User: The target is an acyl carrier protein from Actinomycetes: MTLQPTTSPLDVEELRAVVADALELPVEEVTDDARFKEDLDVDSLISLEIAVRIEEQYGIRIDDSDLADLGSFRRIAELVRDRVASRSAA

The starting antibody Fv, numbered sequentially along each chain, is: VH: EVQLVESGGGLVQPGRSLRLSCTTSGFTFNEYSMSWFRQAPGKGLEWVGFILSKTFGYTAEYAAFVKGRFTISRDDSRSIAYLQMTSLKPEDTAVYYCSRPPQKDYDKNYWGQGTLVTVSS VL: DILMTQTPLSLSVTPGQPASISCKSSQSLLKGKGDTYLYWYLQKPGQSPQLLIYEASNRASGVPERFSGSGSGTDFTLKIRRVEAEDVGVYYCMQSSQLPPTFGQGTKVEIK

Predicted complex (target, then binder):
Amino acid sequence: MTLQPTTSPLDVEELRAVVADALELPVEEVTDDARFKEDLDVDSLISLEIAVRIEEQYGIRIDDSDLADLGSFRRIAELVRDRVASRSAA
Amino acid sequence: EVQLVESGGGLVQPGRSLRLSCTTSGFTFNEYSMSWFRQAPGKGLEWVGFILSKTFGYTAEYAAFVKGRFTISRDDSRSIAYLQMTSLKPEDTAVYYCSRPPQKDYDKNYWGQGTLVTVSS
Amino acid sequence: DILMTQTPLSLSVTPGQPASISCKSSQSLLKGKGDTYLYWYLQKPGQSPQLLIYEASNRASGVPERFSGSGSGTDFTLKIRRVEAEDVGVYYCMQSSQLPPTFGQGTKVEIK
């Protein structure tokens, strides 16, 4: 008799790597609360590249209205988790 | 063509266990969440739970009325989702459906034909 | 849990006439800008449910243009511009803005 298997949460570090690659920055610099424009000096238009990569990797849709909210990794992770749950429950 | 086929339903006595299978084909199963719903005879639809893909760590969520009694799992190598039901009650009598939720292809949603579970003395 | 209330629960329609179904949620379904996880399903007699409308107002793949969804916040409507015989069945609204997703009681549509 085996123990009930544990499930992993969203692989947040995999997501961080995707975002860091899109930003062309070391993953170590993409902390949860680092603001991409203000703290990391990233062009605000990079949010389109981030959105495309997230849509392809995670199978969710990111609308133009979401782009203004993709200013930090924490906000991105919240969006992904939330969108996946709402769509999976449908 | 996407297909989902539930199996494993039947008549069982209260307190017993039953495992339902959702056999799928026609899409890349390991990329999708899978959901279970049920519908008691003559009643409306009710969500049972879902299991996310490997990308999201196979996280599963459950309706309160089944939490602790039902377990959703999946076998990506065989493209099958499972609903393990234990401690069955007469209130669990329903047609059980598996479903592939709208996700990246947000305008498409697929359901199996359902399998009837009857819990009765 | 978010309670979903459908009205009417039963609707008898002459072919070619319009039909309208209301769905009200006990809490706002708004999630971020433009995100409203409100869905409409049709279950035809003897069949599994099928998706008609996703995210309040968008027709699912293959759904005829006579079906439309509208609304936001707590009040939602499904309209069938001209009911056809193949439209009979039970219509359900469902929210997935928060877990657990919840369905309305269903609206049975039949031809008189």

Model: All structures and effects here come from comparing computed predictions, not from measurements.

User: The first round mutates heavy T to N at position 55 and light S to L at position 97. T55, in CDR-H2, rests against target Y58, while S97 grazes target S86. What happens?

Model: Predicted binding is essentially unchanged, so the starting design remains the current lead. Heavy N55 keeps the Y58 contact and hydrogen-bonds to target Q57's backbone, but heavy Q103 loses a bond to target R87. Light L97 still only grazes the target.

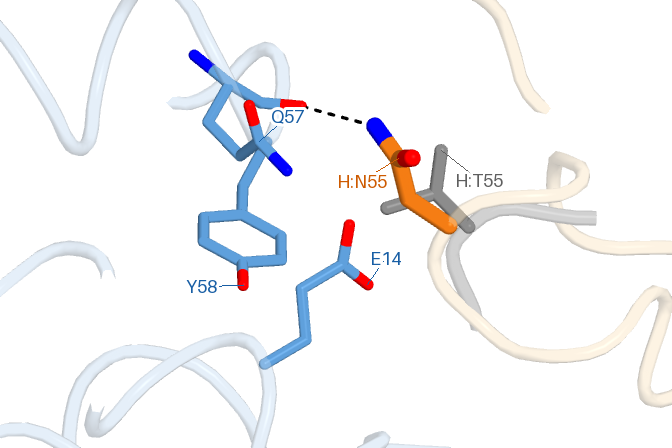
Heavy T to N at position 55 near target E14, Q57 and Y58, with the old side chain gray, the new one orange and the target blue. Only one of the repeated predictions is pictured each time, with dashes for its possible hydrogen bonds; the text goes by what most predictions agree on, which may be fewer bonds.

User: Next are heavy F to Y at position 50 and light Y to L at position 39. F50 lies against target S88 and A89, and Y39 against the target's terminal A90.

Model: The predicted effect is neutral, and neither is kept. Both replacements retain the same contacts, and the added hydroxyl on heavy Y50 finds no partner on the target.

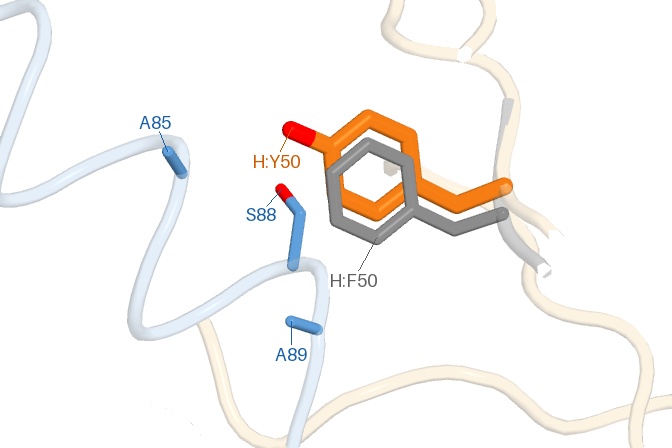
Heavy F to Y at position 50, with target A85, S88 and A89.

User: What about heavy P to I at position 101 with light K to Y at position 33? The proline touches target S88, and the lysine target S65.

Model: This pair is predicted to impair binding and is dropped. Heavy I101 still touches S88, while light Y33 lies against target E78, L79 and D82 instead. Heavy S33 and S35 lose their hydrogen bonds to S88, so a looser hold on the target's tail may be the cost.

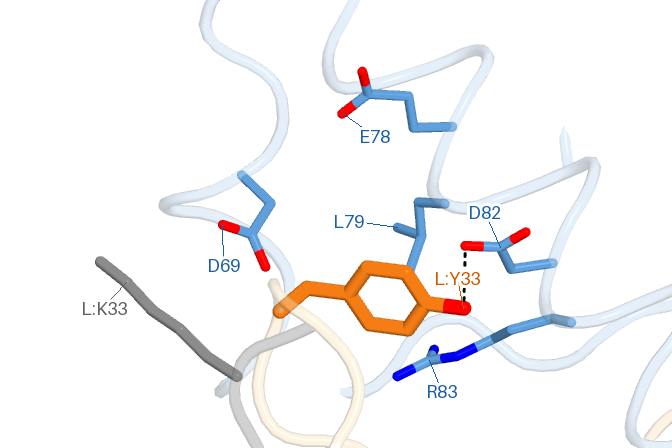
Light K to Y at position 33, with the old binder overlaid on the new pose, near target D69, E78, L79, D82 and R83.

User: Now take heavy G to Y at position 57 and heavy Q to L at position 103. G57, in CDR-H2, skims target T7, S8 and P9. Q103, in CDR-H3, bonds through its backbone to target R87.

Model: The predicted effect is strongly positive, and this becomes the current lead. Heavy Y57 packs against target D11, and heavy L103 against target I60 and R87. The ring probably fills space that glycine left empty, while leucine suits isoleucine and the hydrocarbon stretch of arginine. Their separate contributions are unknown.

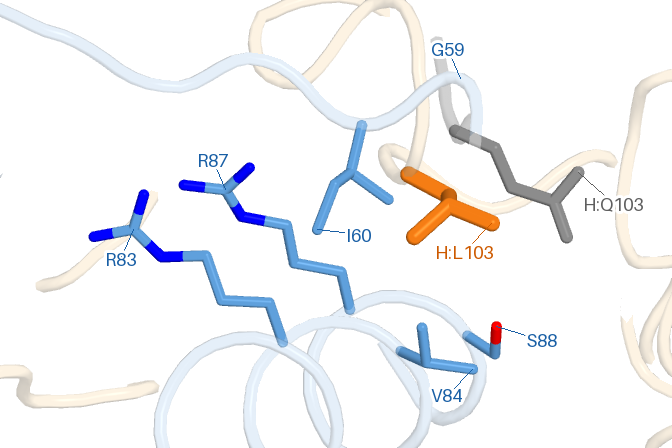
Heavy Q to L at position 103, with target G59, I60, R83, V84, R87 and S88.

User: On that lead, what of heavy P to I at position 102 and heavy K to R at position 104? P102 contacts target A90, and K104 brushes target G59 and R61.

Model: Together they are predicted to impair binding, so the lead stands. Heavy R104 settles against G59, but heavy I102 leaves A90 and heavy L103 loses target R87. Proline's rigidity may help hold CDR-H3 in shape.

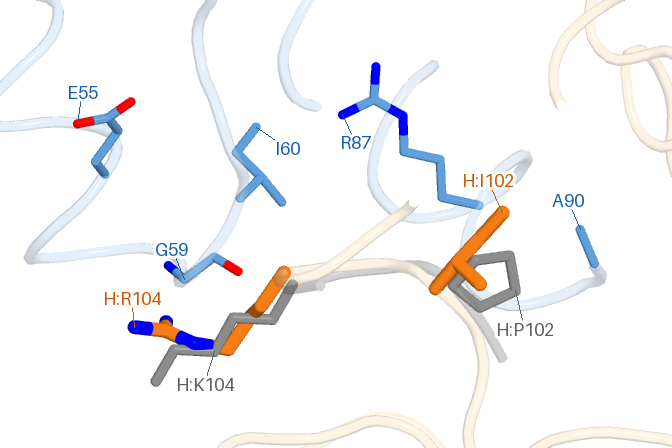
Heavy K to R at position 104 and P to I at position 102, with target E55, G59, I60, R87 and A90.

User: Consider heavy T to H at position 55 with light S to T at position 96. T55 touches target Y58. S96, in CDR-L3, hydrogen-bonds to target S86 and nestles against S86, A89 and A90.

Model: The predicted effect is negative, and the pair is set aside. Heavy H55 gains hydrogen bonds to target D11, E14 and Q57. Light T96 keeps its bonds but packs less against S86, and heavy Y106 loses target R87. Threonine's extra methyl may fit poorly here, though the contacts don't settle the cause.

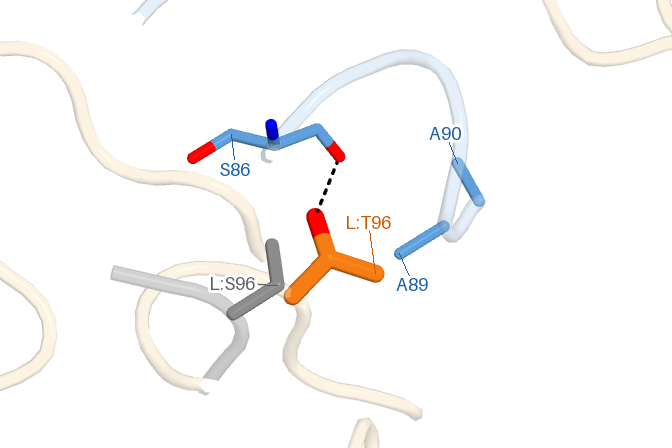
Light S to T at position 96, with target S86, A89 and A90.

User: How about heavy Y to F at position 106 and light Y to I at position 37? Y106, in CDR-H3, lies against target R61 and R87, and Y37, in CDR-L1, against target S86 and R87.

Model: These are predicted to impair binding, and neither carries forward. Heavy F106 keeps both arginines and adds target I60, but light I37 hardly reaches its partners. Light K31 also loses its salt bridge to target D82. Isoleucine may be too short to replace the ring along this helix.

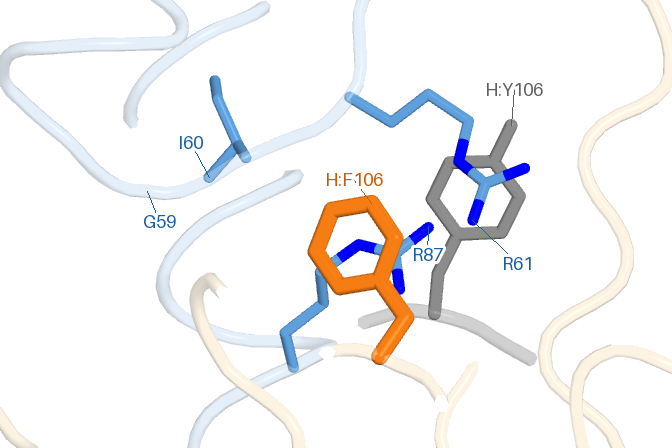
Heavy Y to F at position 106, with target G59, I60, R61 and R87.

User: Suppose heavy Y goes to W at position 106, and light L to P at position 99. Y106 meets target R61 and R87, while L99 only grazes target A89.

Model: The predicted effect is negative, leaving the lead in place. Heavy W106 touches the same arginines, and light P99 has no stable target contact. So small a change in contacts doesn't explain the result.

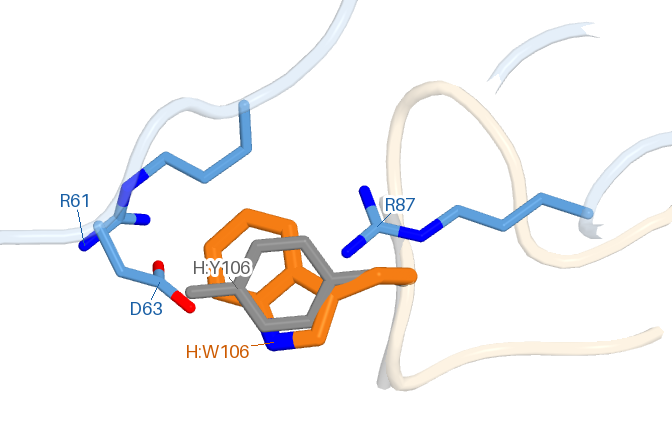
Heavy Y to W at position 106, with target R61, D63 and R87.

User: Next come heavy F to I at position 56 and light K to R at position 31. F56 sits against target Y58 and V84, and K31 forms a salt bridge with target D82.

Model: The mutations are predicted to impair binding and are discarded. Both keep their partners, yet heavy Y57 loses target D11 and heavy L103 loses target R87. A smaller side chain on this hydrophobic patch may seat the neighboring loops differently.

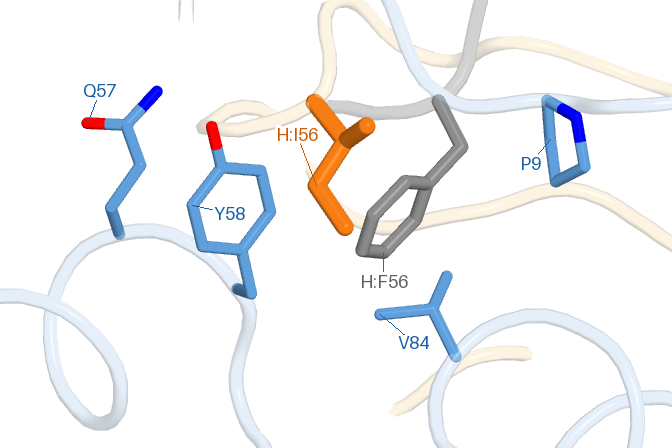
Heavy F to I at position 56, with target P9, Q57, Y58 and V84.

User: What if heavy Y to F at position 106 is paired with light S to T at position 96? The tyrosine contacts target R61 and R87; the serine bonds to target S86 and touches A89 and A90.

Model: The predicted effect is negative, so the lead is retained. The contacts are preserved and offer no explanation. Each mutation has now appeared in two unfavorable pairs, but neither has been tried alone.

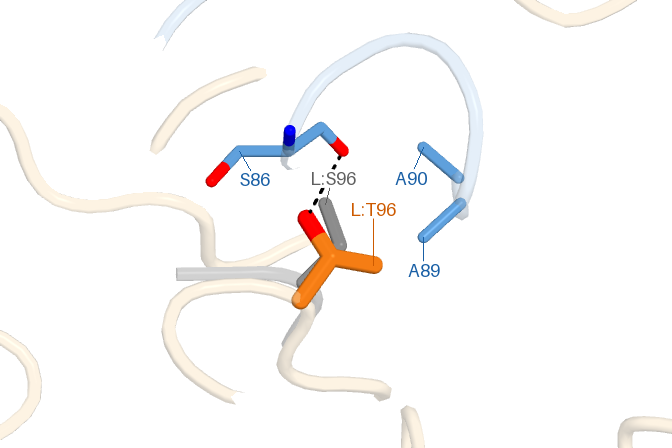
Light S to T at position 96, beside target S86, A89 and A90.

User: Now try heavy F to R at position 50 and light Y to H at position 39. F50 covers target S88 and A89, and Y39 touches target A90.

Model: This round is predicted to impair binding and is not kept. Heavy R50 hydrogen-bonds to S88 but loses A89, and heavy S33 loses its own bond to S88. Light H39 scarcely meets A90. The two alanines probably prefer less polar neighbors, which fits the earlier tolerance of tyrosine and leucine.

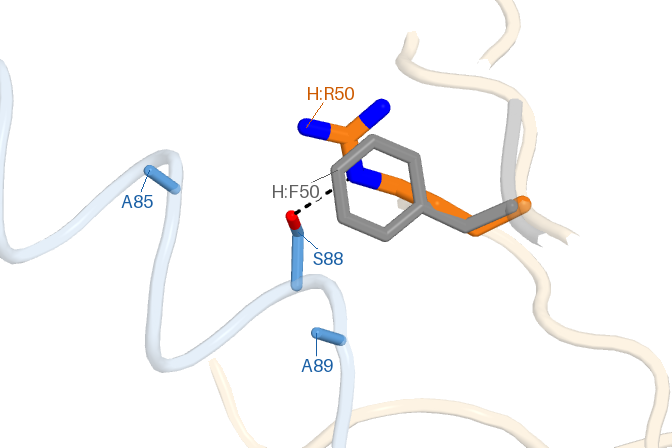
Heavy F to R at position 50, with target A85, S88 and A89.

User: What follows from heavy Y to R at position 106 with light Y to L at position 37? Both tyrosines flank target R87, the heavy one also touching target R61 and the light one target S86.

Model: The predicted effect is strongly negative, and the lead stays. Heavy R106 puts a positive charge beside both arginines, the pose shifts, and heavy L103 loses target I60. Light L37 keeps its partners. Charge repulsion is a likely contributor.

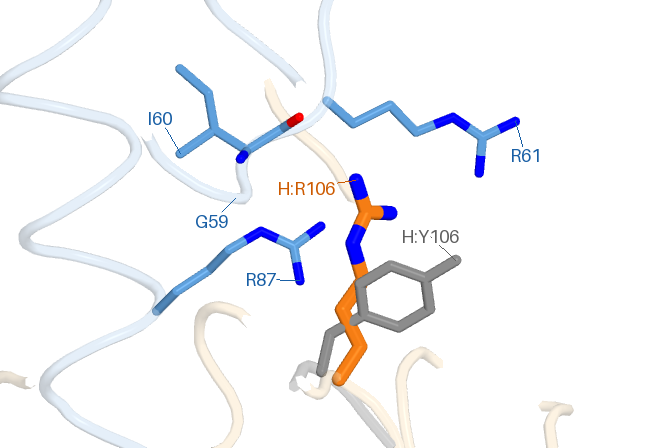
Heavy Y to R at position 106, with the old binder overlaid on the new pose, near target G59, I60, R61 and R87.

User: And heavy F to L at position 56 with light E to Q at position 55? F56 rests on target Y58 and V84, while E55, in CDR-L2, forms a salt bridge with target R87.

Model: They are predicted to impair binding severely, and both are dropped. Light Q55 offers R87 only a neutral hydrogen bond. Heavy L56 keeps its partners but, as in the round with isoleucine there, heavy Y57 loses target D11 and heavy L103 loses R87. Removing the ring and the charge may both cost something.

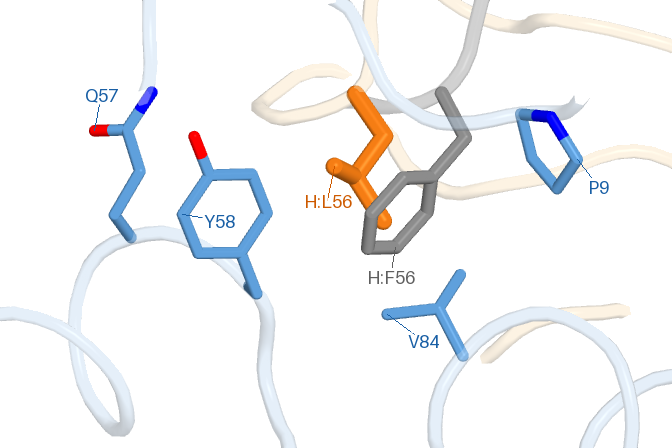
Heavy F to L at position 56, with target P9, Q57, Y58 and V84.

User: Take heavy T to H at position 55 with heavy K to R at position 104. T55 leans on target Y58, and K104 lightly touches target G59 and R61.

Model: This combination is predicted to improve binding and becomes the current lead. Heavy H55 hydrogen-bonds to target E14 and, backbone to backbone, to D11, while packing against Q57 and Y58. Heavy R104 bonds to the backbone of target E56, Q57 and G59, plausibly because arginine suits the exposed carbonyls at a helix end. Both mutations appeared earlier in unfavorable pairs, so either their former partners were costly or these two work best together.

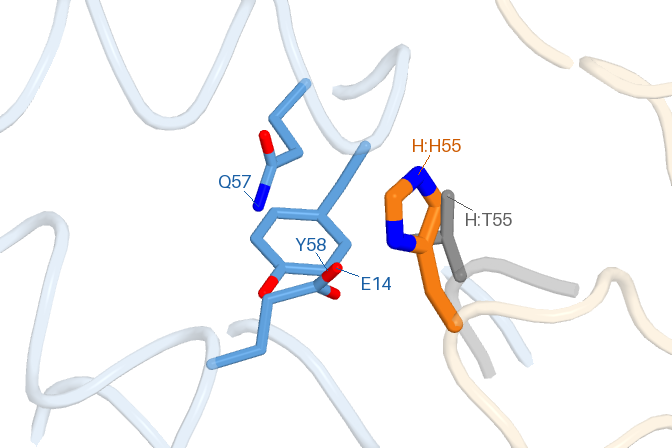
Heavy T to H at position 55, with the old binder overlaid on the new pose, near target E14, Q57 and Y58.

User: From there, what about heavy L to W at position 103 and light Y to R at position 37? L103 contacts target R87, and Y37 contacts target S86 and R87.

Model: The predicted effect is sharply negative, so neither is adopted. Heavy W103 spreads across target G59, I60, V84 and R87. Light R37 gains a salt bridge to target D82 but sits near the positive R83 and R87, and heavy H55 loses its bonds to target D11 and E14. Repulsion, tryptophan's bulk or both may outweigh the gains.

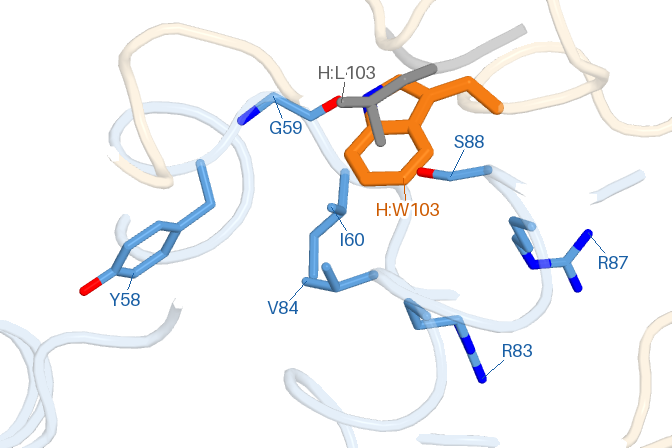
Heavy L to W at position 103, with target Y58, G59, I60, R83, V84, R87 and S88.

User: Which design is best overall, and what does this target want?

Model: The best carries four heavy-chain mutations: T to H at position 55, G to Y at position 57, Q to L at position 103 and K to R at position 104. It is predicted to bind far better than the start, with a confidently modelled interface.

Its sequence is: VH: EVQLVESGGGLVQPGRSLRLSCTTSGFTFNEYSMSWFRQAPGKGLEWVGFILSKHFYYTAEYAAFVKGRFTISRDDSRSIAYLQMTSLKPEDTAVYYCSRPPLRDYDKNYWGQGTLVTVSS VL: DILMTQTPLSLSVTPGQPASISCKSSQSLLKGKGDTYLYWYLQKPGQSPQLLIYEASNRASGVPERFSGSGSGTDFTLKIRRVEAEDVGVYYCMQSSQLPPTFGQGTKVEIK

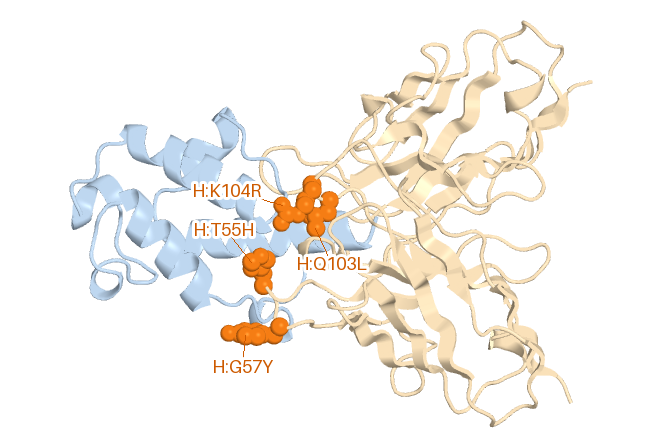
The final complex, with the target pale blue, the binder pale orange and side chains that differ from the start as orange spheres.

The predictions favor surrounding the target's C-terminal helix. Target R87 is central, held by heavy L103, the tyrosines at heavy 106 and light 37, and the acidic light E55, while light D35 pairs with target R83. The tail from S86 to A90 suits small hydrogen-bonding residues at heavy S33 and light S96, alongside heavy F50 or tyrosine, the heavy prolines at 101 and 102, and light Y39 or leucine.

Beside that helix, they favor the aromatic heavy F56 over target L10, Y58 and V84, heavy Y57 against target D11, and hydrogen-bond donors at heavy H55 and R104 for target E14 and the backbone from E56 to G59.

They disfavor designs that add positive charge beside target R61, R83 or R87, neutralize light E55, shrink heavy F56 or put more polar side chains against the terminal alanines. Since every mutation came in a pair, these single-position preferences remain inferences.